Recognition of a VOC domain-containing protein by a nanobody

A tyrosine stood in a loop of the target, a VOC domain-containing protein from Actinomycetota, offering a binder both an aromatic face and a hydroxyl group. The rest of the site lay largely along strands, where small and aliphatic side chains mingled with a few polar ones.

The target sequence was MTVQHVLAVVPVSDLENAREWYSRLFDRDPDNNPMPTLVEWQVLAGAWVQVFVDPERAGYAQVNLAVDDLDAAVADVAGRGVEVGETADANKGVRLAPIADPDGNVITLIGGFRPVYDEGR

The starting nanobody, numbered sequentially along its chain, was QVQLVESGGGLVQAGGSLRLSCAASGFSVRYYEMAWYRQAPGKEREWVAAILVNPSLTKYADSVKGRFTISRDNAKNTVYLQMNSLKPEDTAVYYCYVDLLDDYWGQGTQVTVSA

A model of the two together, with the target as the first chain:
Amino acid sequence: MTVQHVLAVVPVSDLENAREWYSRLFDRDPDNNPMPTLVEWQVLAGAWVQVFVDPERAGYAQVNLAVDDLDAAVADVAGRGVEVGETADANKGVRLAPIADPDGNVITLIGGFRPVYDEGR
Amino acid sequence: QVQLVESGGGLVQAGGSLRLSCAASGFSVRYYEMAWYRQAPGKEREWVAAILVNPSLTKYADSVKGRFTISRDNAKNTVYLQMNSLKPEDTAVYYCYVDLLDDYWGQGTQVTVSA
């Protein structure tokens, strides 16, 4: 199996309401609209967030976005009118800034994320 | 510093009611799925109930459905478990839980239901 892309699906109840909200979160319009019920943003090479109409699953998704400067990212997102929750200090120096979309899906900005652990070399 | 502190446990007769509280600090309960687990003597810890970020999205174990209600007060940063129609098999230590990229547990509160 050779994976070409990773796409995180965020189920929502109303596409236009969610499209507007996520455009404020990402500070740009969707990169693609492949179906009438689906818009998507490429958050980095090979990685996407898909906002998809699925009322039965709306609010169940959690997506983590690791950023290089959490305080700057929180300030930028808040400056665009998106409410950002209190930063929690998790174990191992990781910091979590949670953001709830209109349906209760949670996008968490993560500071201090490490892709490599010392034991793993 | 993330901390969960349960309270409200005690001794109650079968058919009675108790309300458990989980006071959280170091994070806002509004933004996370919160859960209750329980552990009876000699048994494994088992999931009881969960409340998602949308407070109308609640889930229950079959053994407590219709008798227990999970809720949240964001202003007090507290999660509750209302336990009605209690049975002797509900006797356990009840734990509050959150996943913040690692497991966080309270110290637990004892619930004892006498016949």
């Amino acid at each position: 199996m050779t994976v070409q892309h990773v796409l995180a699906v965020v189920p929502v109840s109303d596409l236009e309401n969610a499209r507007e909200w996520y455009s404020r979160l990402f500070d740009r319009d969707p990169d693609n609209n492949p179906m009438p019920t689906l818009v998507e943003w490429q958050v980095l090479a090979g990685a996407w967030v898909q906002v998809f109409v699925d009322p039965e699953r709306a609010g169940y998704a959690q997506v983590n976005l690791a950023v290089d400067d959490l305080d700057a990212a929180v300030a930028d997102v808040a400056g665009r009118g998106v409410e950002v929750g209190e930063t929690a200090d998790a174990n191992k120096g990781v910091r979590l800034a949670p953001i709830a979309d209109p349906d209760g899906n949670v996008i968490t900005l993560i500071g201090g994320f490490r892709p490599v652990y010392d034991e793993g070399r | 510093q993330v901390q969960l502190v349960e309270s409200g446990g005690g001794l109650v007769q079968a058919g009675g009611s108790l309300r458990l509280s989980c006071a959280a600090s170091g994070f806002s309960v509004r933004y996370y799925e919160m859960a209750w687990y329980r552990q009876a003597p000699g048994k494994e810890r088992e999931w009881v109930a969960a409340i998602l970020v949308n407070p109308s999205l609640t889930k229950y174990a079959d053994s407590v459905k219709g008798r227990f209600t999970i809720s949240r007060d964001n202003a007090k940063n507290t999660v509750y478990l209302q336990m009605n129609s209690l049975k002797p098999e509900d006797t356990a230590v009840y734990y509050c839980y959150v996943d913040l990229l690692d497991d966080y547990w309270g110290q637990g509160t004892q619930v004892t239901v006498s016949a």

All structures and effects described here came from computational predictions assessed at the interface, and none was measured.

The loop tyrosine, Tyr60, initially lay against the binder's CDR2 residues Leu52 and Leu57. In CDR1, Tyr31 covered target Gly85, Pro98 and Ala100, while CDR3 reached target Leu96 and Asn91. Each mutant was made from and compared with the working design, the best obtained up to that point.

G26T+F27N+L57K, applied to the starting nanobody, yielded a looser predicted binder. Gly26 and Phe27 of CDR1 had only grazed the target around Glu86 and Ala88, whereas Leu57 had rested against Tyr60. The mutant could not be placed reliably. Putting a charge at a nonpolar contact may have been costly, but the three swaps could not be separated.

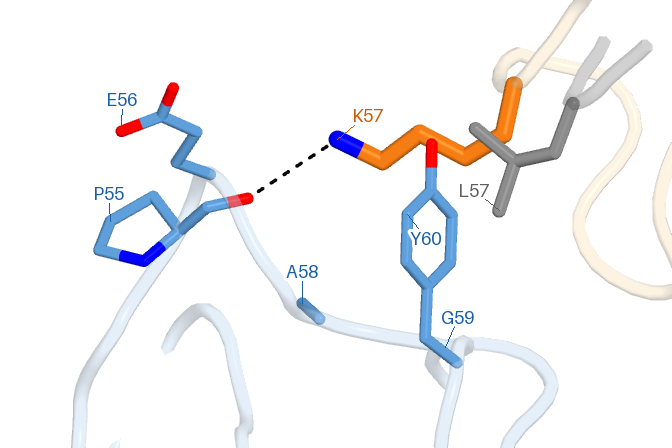
L57K near target Gly59 and Tyr60, with the old side chain gray, the new one orange and target residues blue. Each close-up shows one of several predicted models, with close polar atoms joined by dashes; the text counts only contacts that most of the models share.

Modelled binding for Y32L+L100A+Y104H was likely worse than that of the working design. Tyr32 had lain against target Pro98, Leu100 against Leu96, and Tyr104 had hydrogen-bonded to Asn91. No dependable pose emerged, perhaps because three contacting side chains had shrunk at once.

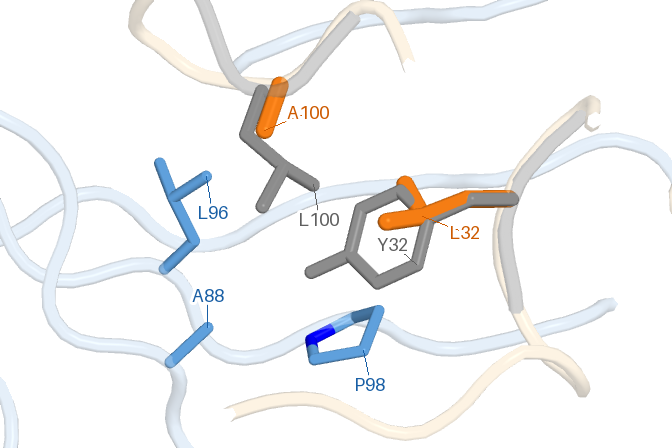
Y32L and L100A overlaid on the earlier pose, with target Ala88, Leu96 and Pro98.

The L101W change was neutral for predicted binding. In CDR3, leucine had touched target Leu96, while the larger indole reached Val94, Ile110 and Phe113 instead. One hydrophobic contact seemed to have been traded for another of similar worth, and the swap was not kept.

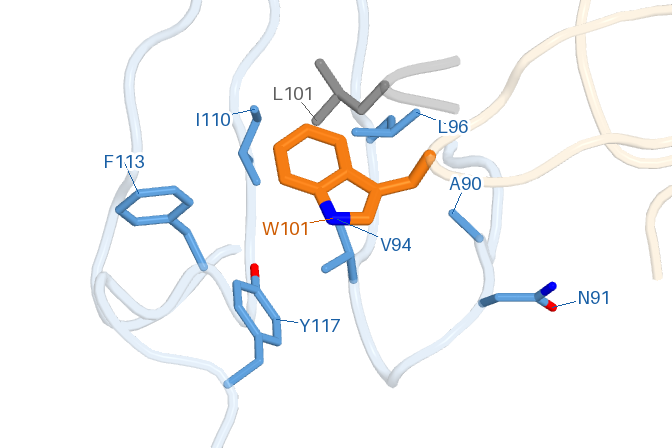
L101W among target Val94, Leu96, Ile110 and Phe113.

With F27L included, the binder was expected to track the working design closely. Both side chains merely brushed target Glu86 and Ala88, so little changed at the interface. The starting sequence remained in place.

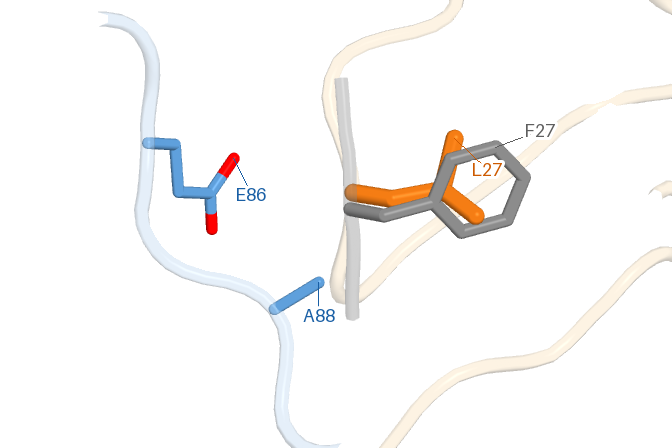
F27L beside target Glu86 and Ala88.

L52E yielded a tighter predicted binder and became the working design. Leucine had leaned on target Tyr60, but the glutamate found no lasting partner, and the neighbouring Val53 lost its contact with target Gly104. These contacts did not explain the gain.

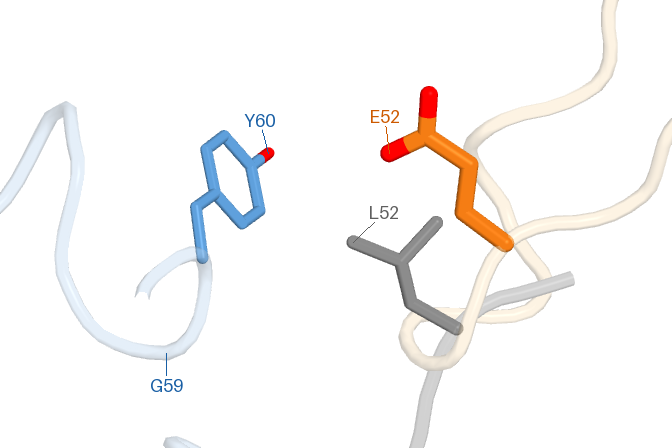
L52E near target Gly59 and Tyr60.

Computed binding for V53E+L57M was likely far worse than that of the working design. Val53 had sat against target Val106 and Leu57 against Tyr60, and the mutant had no reliable pose. A carboxylate is costly to bury against a valine, which made V53E a plausible cause, though it was not tested alone.

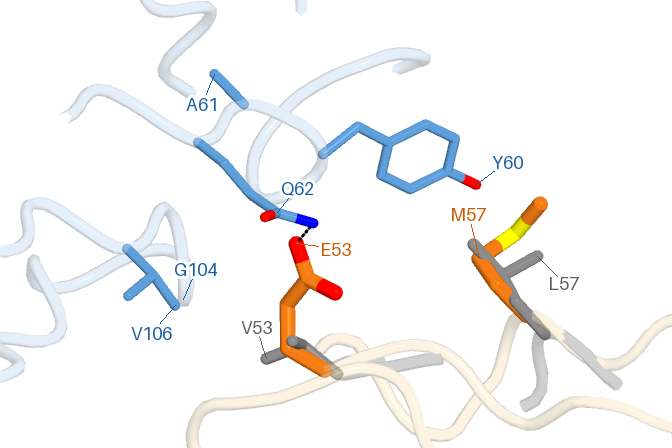
V53E and L57M with target Tyr60, Gln62 and Val106.

The R30E+V53N+N54F change hurt predicted binding severely. Arg30, originally in a salt bridge with target Glu83, by then only skimmed it, while Val53 touched Val106 and Asn54 touched Tyr60. The new arrangement was uncertain. Charge repulsion at Glu83, a polar group against Val106 or crowding at Tyr60 could each have contributed.

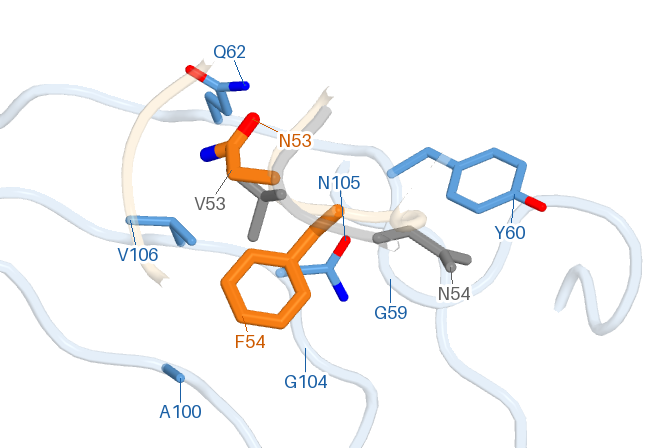
V53N and N54F overlaid on the earlier pose, with target Tyr60, Gln62 and Val106.

Carrying V53W+Y104F, the binder was predicted to outbind the working design, and both swaps were kept. Trp53 preserved the contact with target Val106 and extended it to Gln62. Phe104 gave up the tyrosine's hydrogen bonds to target Asn91 and settled against Ala90 and Asn91. Broader nonpolar contact probably helped, although neither swap could be credited alone.

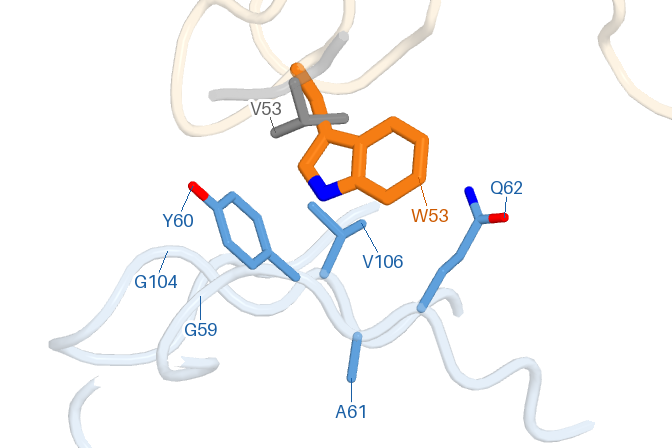
V53W with target Tyr60, Gln62 and Val106.

D102G yielded a binder predicted to be equivalent to the working design, and was not adopted. Asp102 of CDR3 had touched and hydrogen-bonded to target Asn91. Glycine scarcely reached it, and Leu101 also slipped away from target Ile110. The aspartate's bond was apparently worth little, as is common where water competes for polar groups.

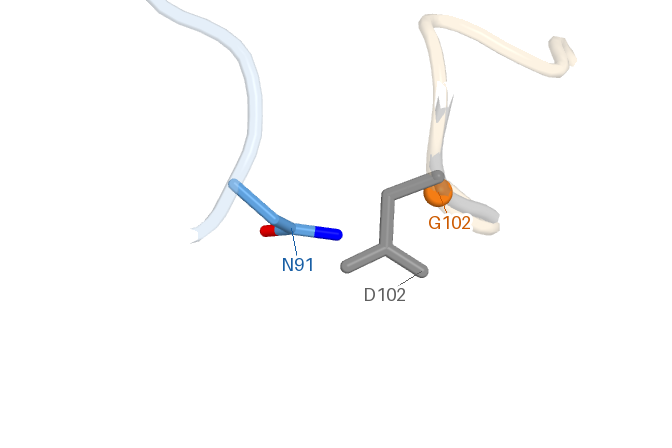
D102G beside target Asn91.

Modelled binding for L57M+L101W was likely far worse than that of the working design. Leu57 no longer had a stable partner, while Leu101 lay against target Leu96 and Ile110. The mutant could not be positioned with confidence. Since tryptophan had earlier been tolerated at 101, its bulk alone was a poor explanation.

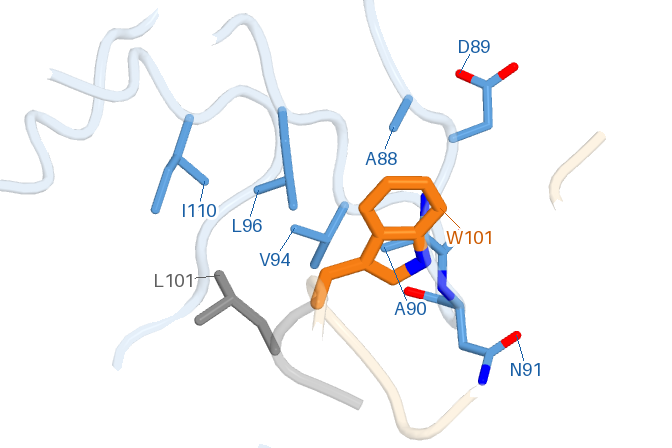
L101W overlaid on the earlier pose, with target Asn91, Val94, Leu96 and Ile110.

The Y31I change greatly hurt predicted binding and left no trustworthy pose. The tyrosine had spread over target Gly85, Pro98 and Ala100. Such small residues present a surface well suited to a flat ring, and a shorter, branched isoleucine presumably could not cover it. This loss belonged to a single swap.

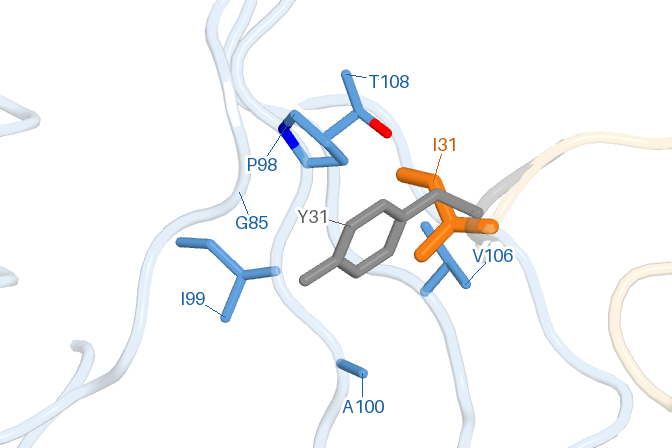
Y31I overlaid on the earlier pose, with target Gly85, Pro98, Ala100 and Val106.

With E33R+W53V+L101G included, the binder was expected to fall far short of the working design. Neither residue at CDR1 position 33 engaged the target steadily. Valine at 53 lost Gln62 and only grazed Val106, while glycine at 101 abandoned Leu96 and Ile110. Stripping hydrophobic surface from two patches was the likeliest reason.

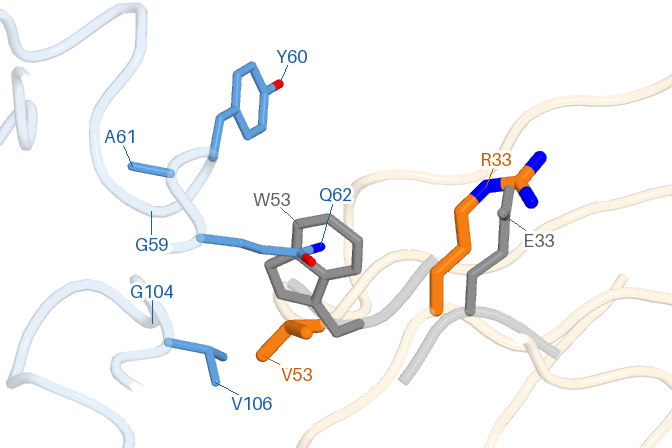
W53V and E33R with target Tyr60, Gln62 and Val106.

S28F+Y32V+W53L yielded a much looser predicted binder. Ser28 of CDR1 had been at the fringe near target Glu86, Tyr32 against Pro98, and Trp53 across Gln62 and Val106. No reliable pose was found. The replacements at 32 and 53 were both nonpolar, so lost size and shape may have mattered, as may the added bulk at 28.

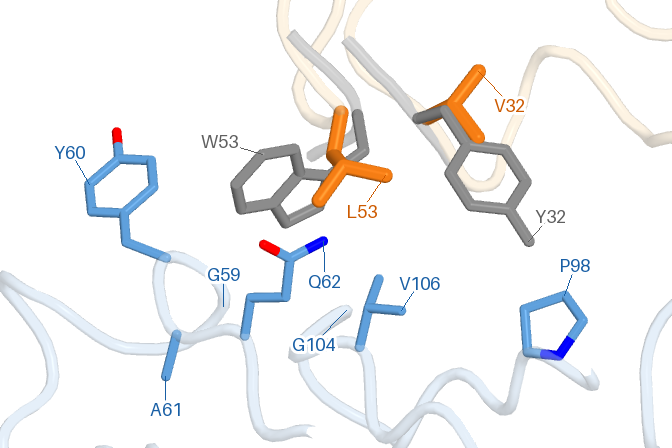
W53L and Y32V overlaid on the earlier pose, with target Gln62, Pro98 and Val106.

Computed binding for S28W+W53D+L101Y was likely far worse than that of the working design, and its geometry was unresolved. The swaps enlarged the peripheral Ser28, replaced the leucine touching target Leu96 and Ile110, and put a short acid where the indole had covered Gln62 and Val106. The last seemed least compatible, but its effect was not isolated.

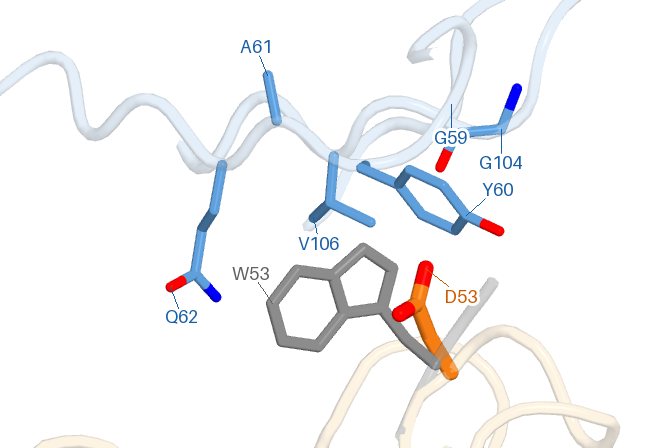
W53D overlaid on the earlier pose, with target Tyr60, Gln62 and Val106.

The R30Y change hurt predicted binding badly, and the mutant could not be placed with any certainty. Arg30 had made only glancing contact with target Glu83 and Ala100, too little to explain so large a loss. Its positive charge near Glu83, or an influence on the shape of CDR1, may have counted.

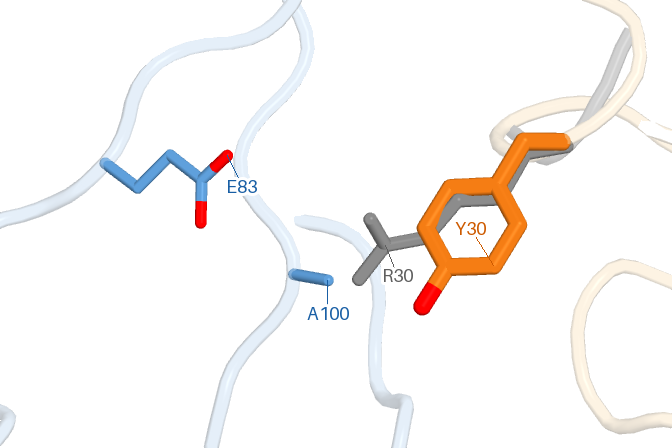
R30Y near target Glu83 and Ala100.

Carrying W53V+L100I+F104Y, the binder was expected to underperform the working design by a wide margin. Val53 held target Val106 but not Gln62, and Ile100 still met Leu96. Tyr104 exchanged the close fit against Ala90 and Asn91 for a hydrogen bond to the Asn91 backbone, and Leu101 lost Ile110. The result supported the Trp53 and Phe104 pair, though branching at 100 may have added to the cost.

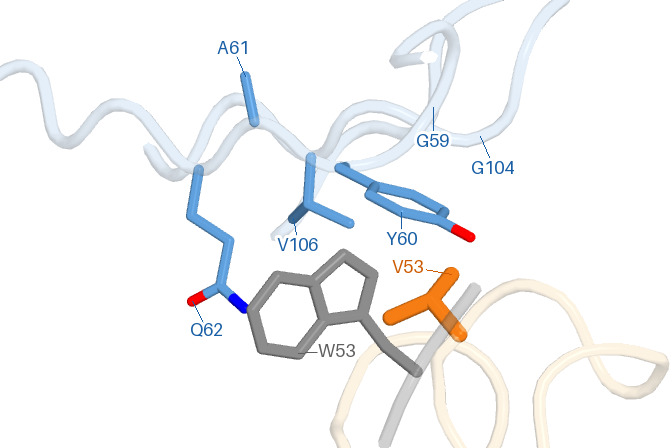
W53V with target Tyr60, Gln62 and Val106.

F27L+L57M+L101W yielded a much tighter predicted binder, and all three swaps were kept. Met57 reached target Tyr60, which Leu57 had ceased to hold. Trp101 retained Leu96 and Ile110, added Asn91, Val94 and Tyr117, and hydrogen-bonded to Tyr117. Elsewhere Trp53 gained Ala61, and Leu100 gained Ala90 and a backbone-to-backbone hydrogen bond with Asn91. Tyr32 left Pro98, and Asp102 lost its earlier bond to Asn91.

Leu27 still only brushed target Glu86 and Ala88, yet it alone distinguished this mutant from the far weaker prediction for L57M+L101W. Its contacts did not account for the difference. It may have acted indirectly through loop conformation, or the prediction may have been unusually sensitive to small changes.

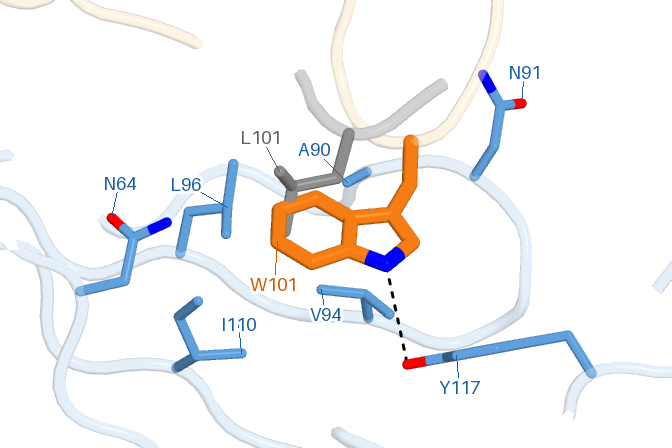
L101W among target Asn91, Val94, Leu96, Ile110 and Tyr117.

This mutant, F27L+L52E+V53W+L57M+L101W+Y104F relative to the start, was the best overall, with a confidently modelled interface and far better predicted binding than the original nanobody.

Its sequence was QVQLVESGGGLVQAGGSLRLSCAASGLSVRYYEMAWYRQAPGKEREWVAAIEWNPSMTKYADSVKGRFTISRDNAKNTVYLQMNSLKPEDTAVYYCYVDLWDDFWGQGTQVTVSA

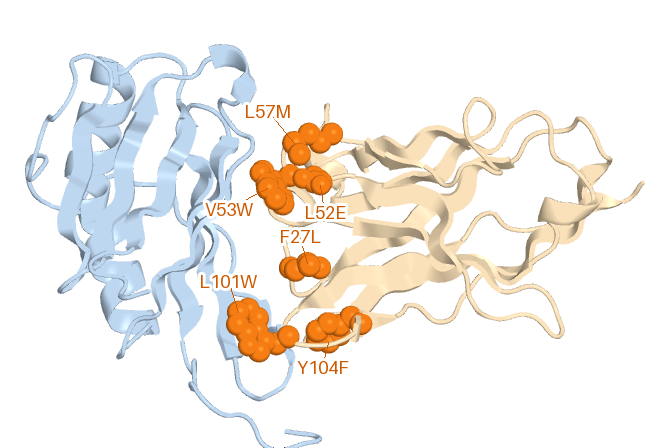
The final complex, with the target pale blue, the binder pale orange and the side chains that differ from the start as orange spheres.

The predictions favored broad aromatic side chains laid over the target's strands. Binder position 31 suited a tyrosine, covering Gly85, Pro98, Ile99, Ala100 and Val106. Position 53 suited a tryptophan, spanning Tyr60, Ala61, Gln62 and Val106 and hydrogen-bonding to the Gly59 backbone. Target Tyr60 was further held by the binder's Asn54 and Met57 and by a hydrogen bond from Ser56. In CDR3, the favored set was leucine at 100 against Ala90 and Leu96, tryptophan at 101 between Val94, Leu96, Ile110 and Tyr117, and phenylalanine at 104 against Ala90 and Asn91. The backbone of binder residues 100, 102 and 103 supplied hydrogen bonds to Asn91, and the side chain at 102 had appeared dispensable when tested.

The predictions argued against replacing Tyr31 with isoleucine or Arg30 with tyrosine and, from combined swaps only, against small or polar residues at 53 and smaller ones at 32, 100 or 101. They favored glutamate over leucine at 52 for reasons the contacts left open, and they favored Met57 and Trp101 only when Leu27 came with them.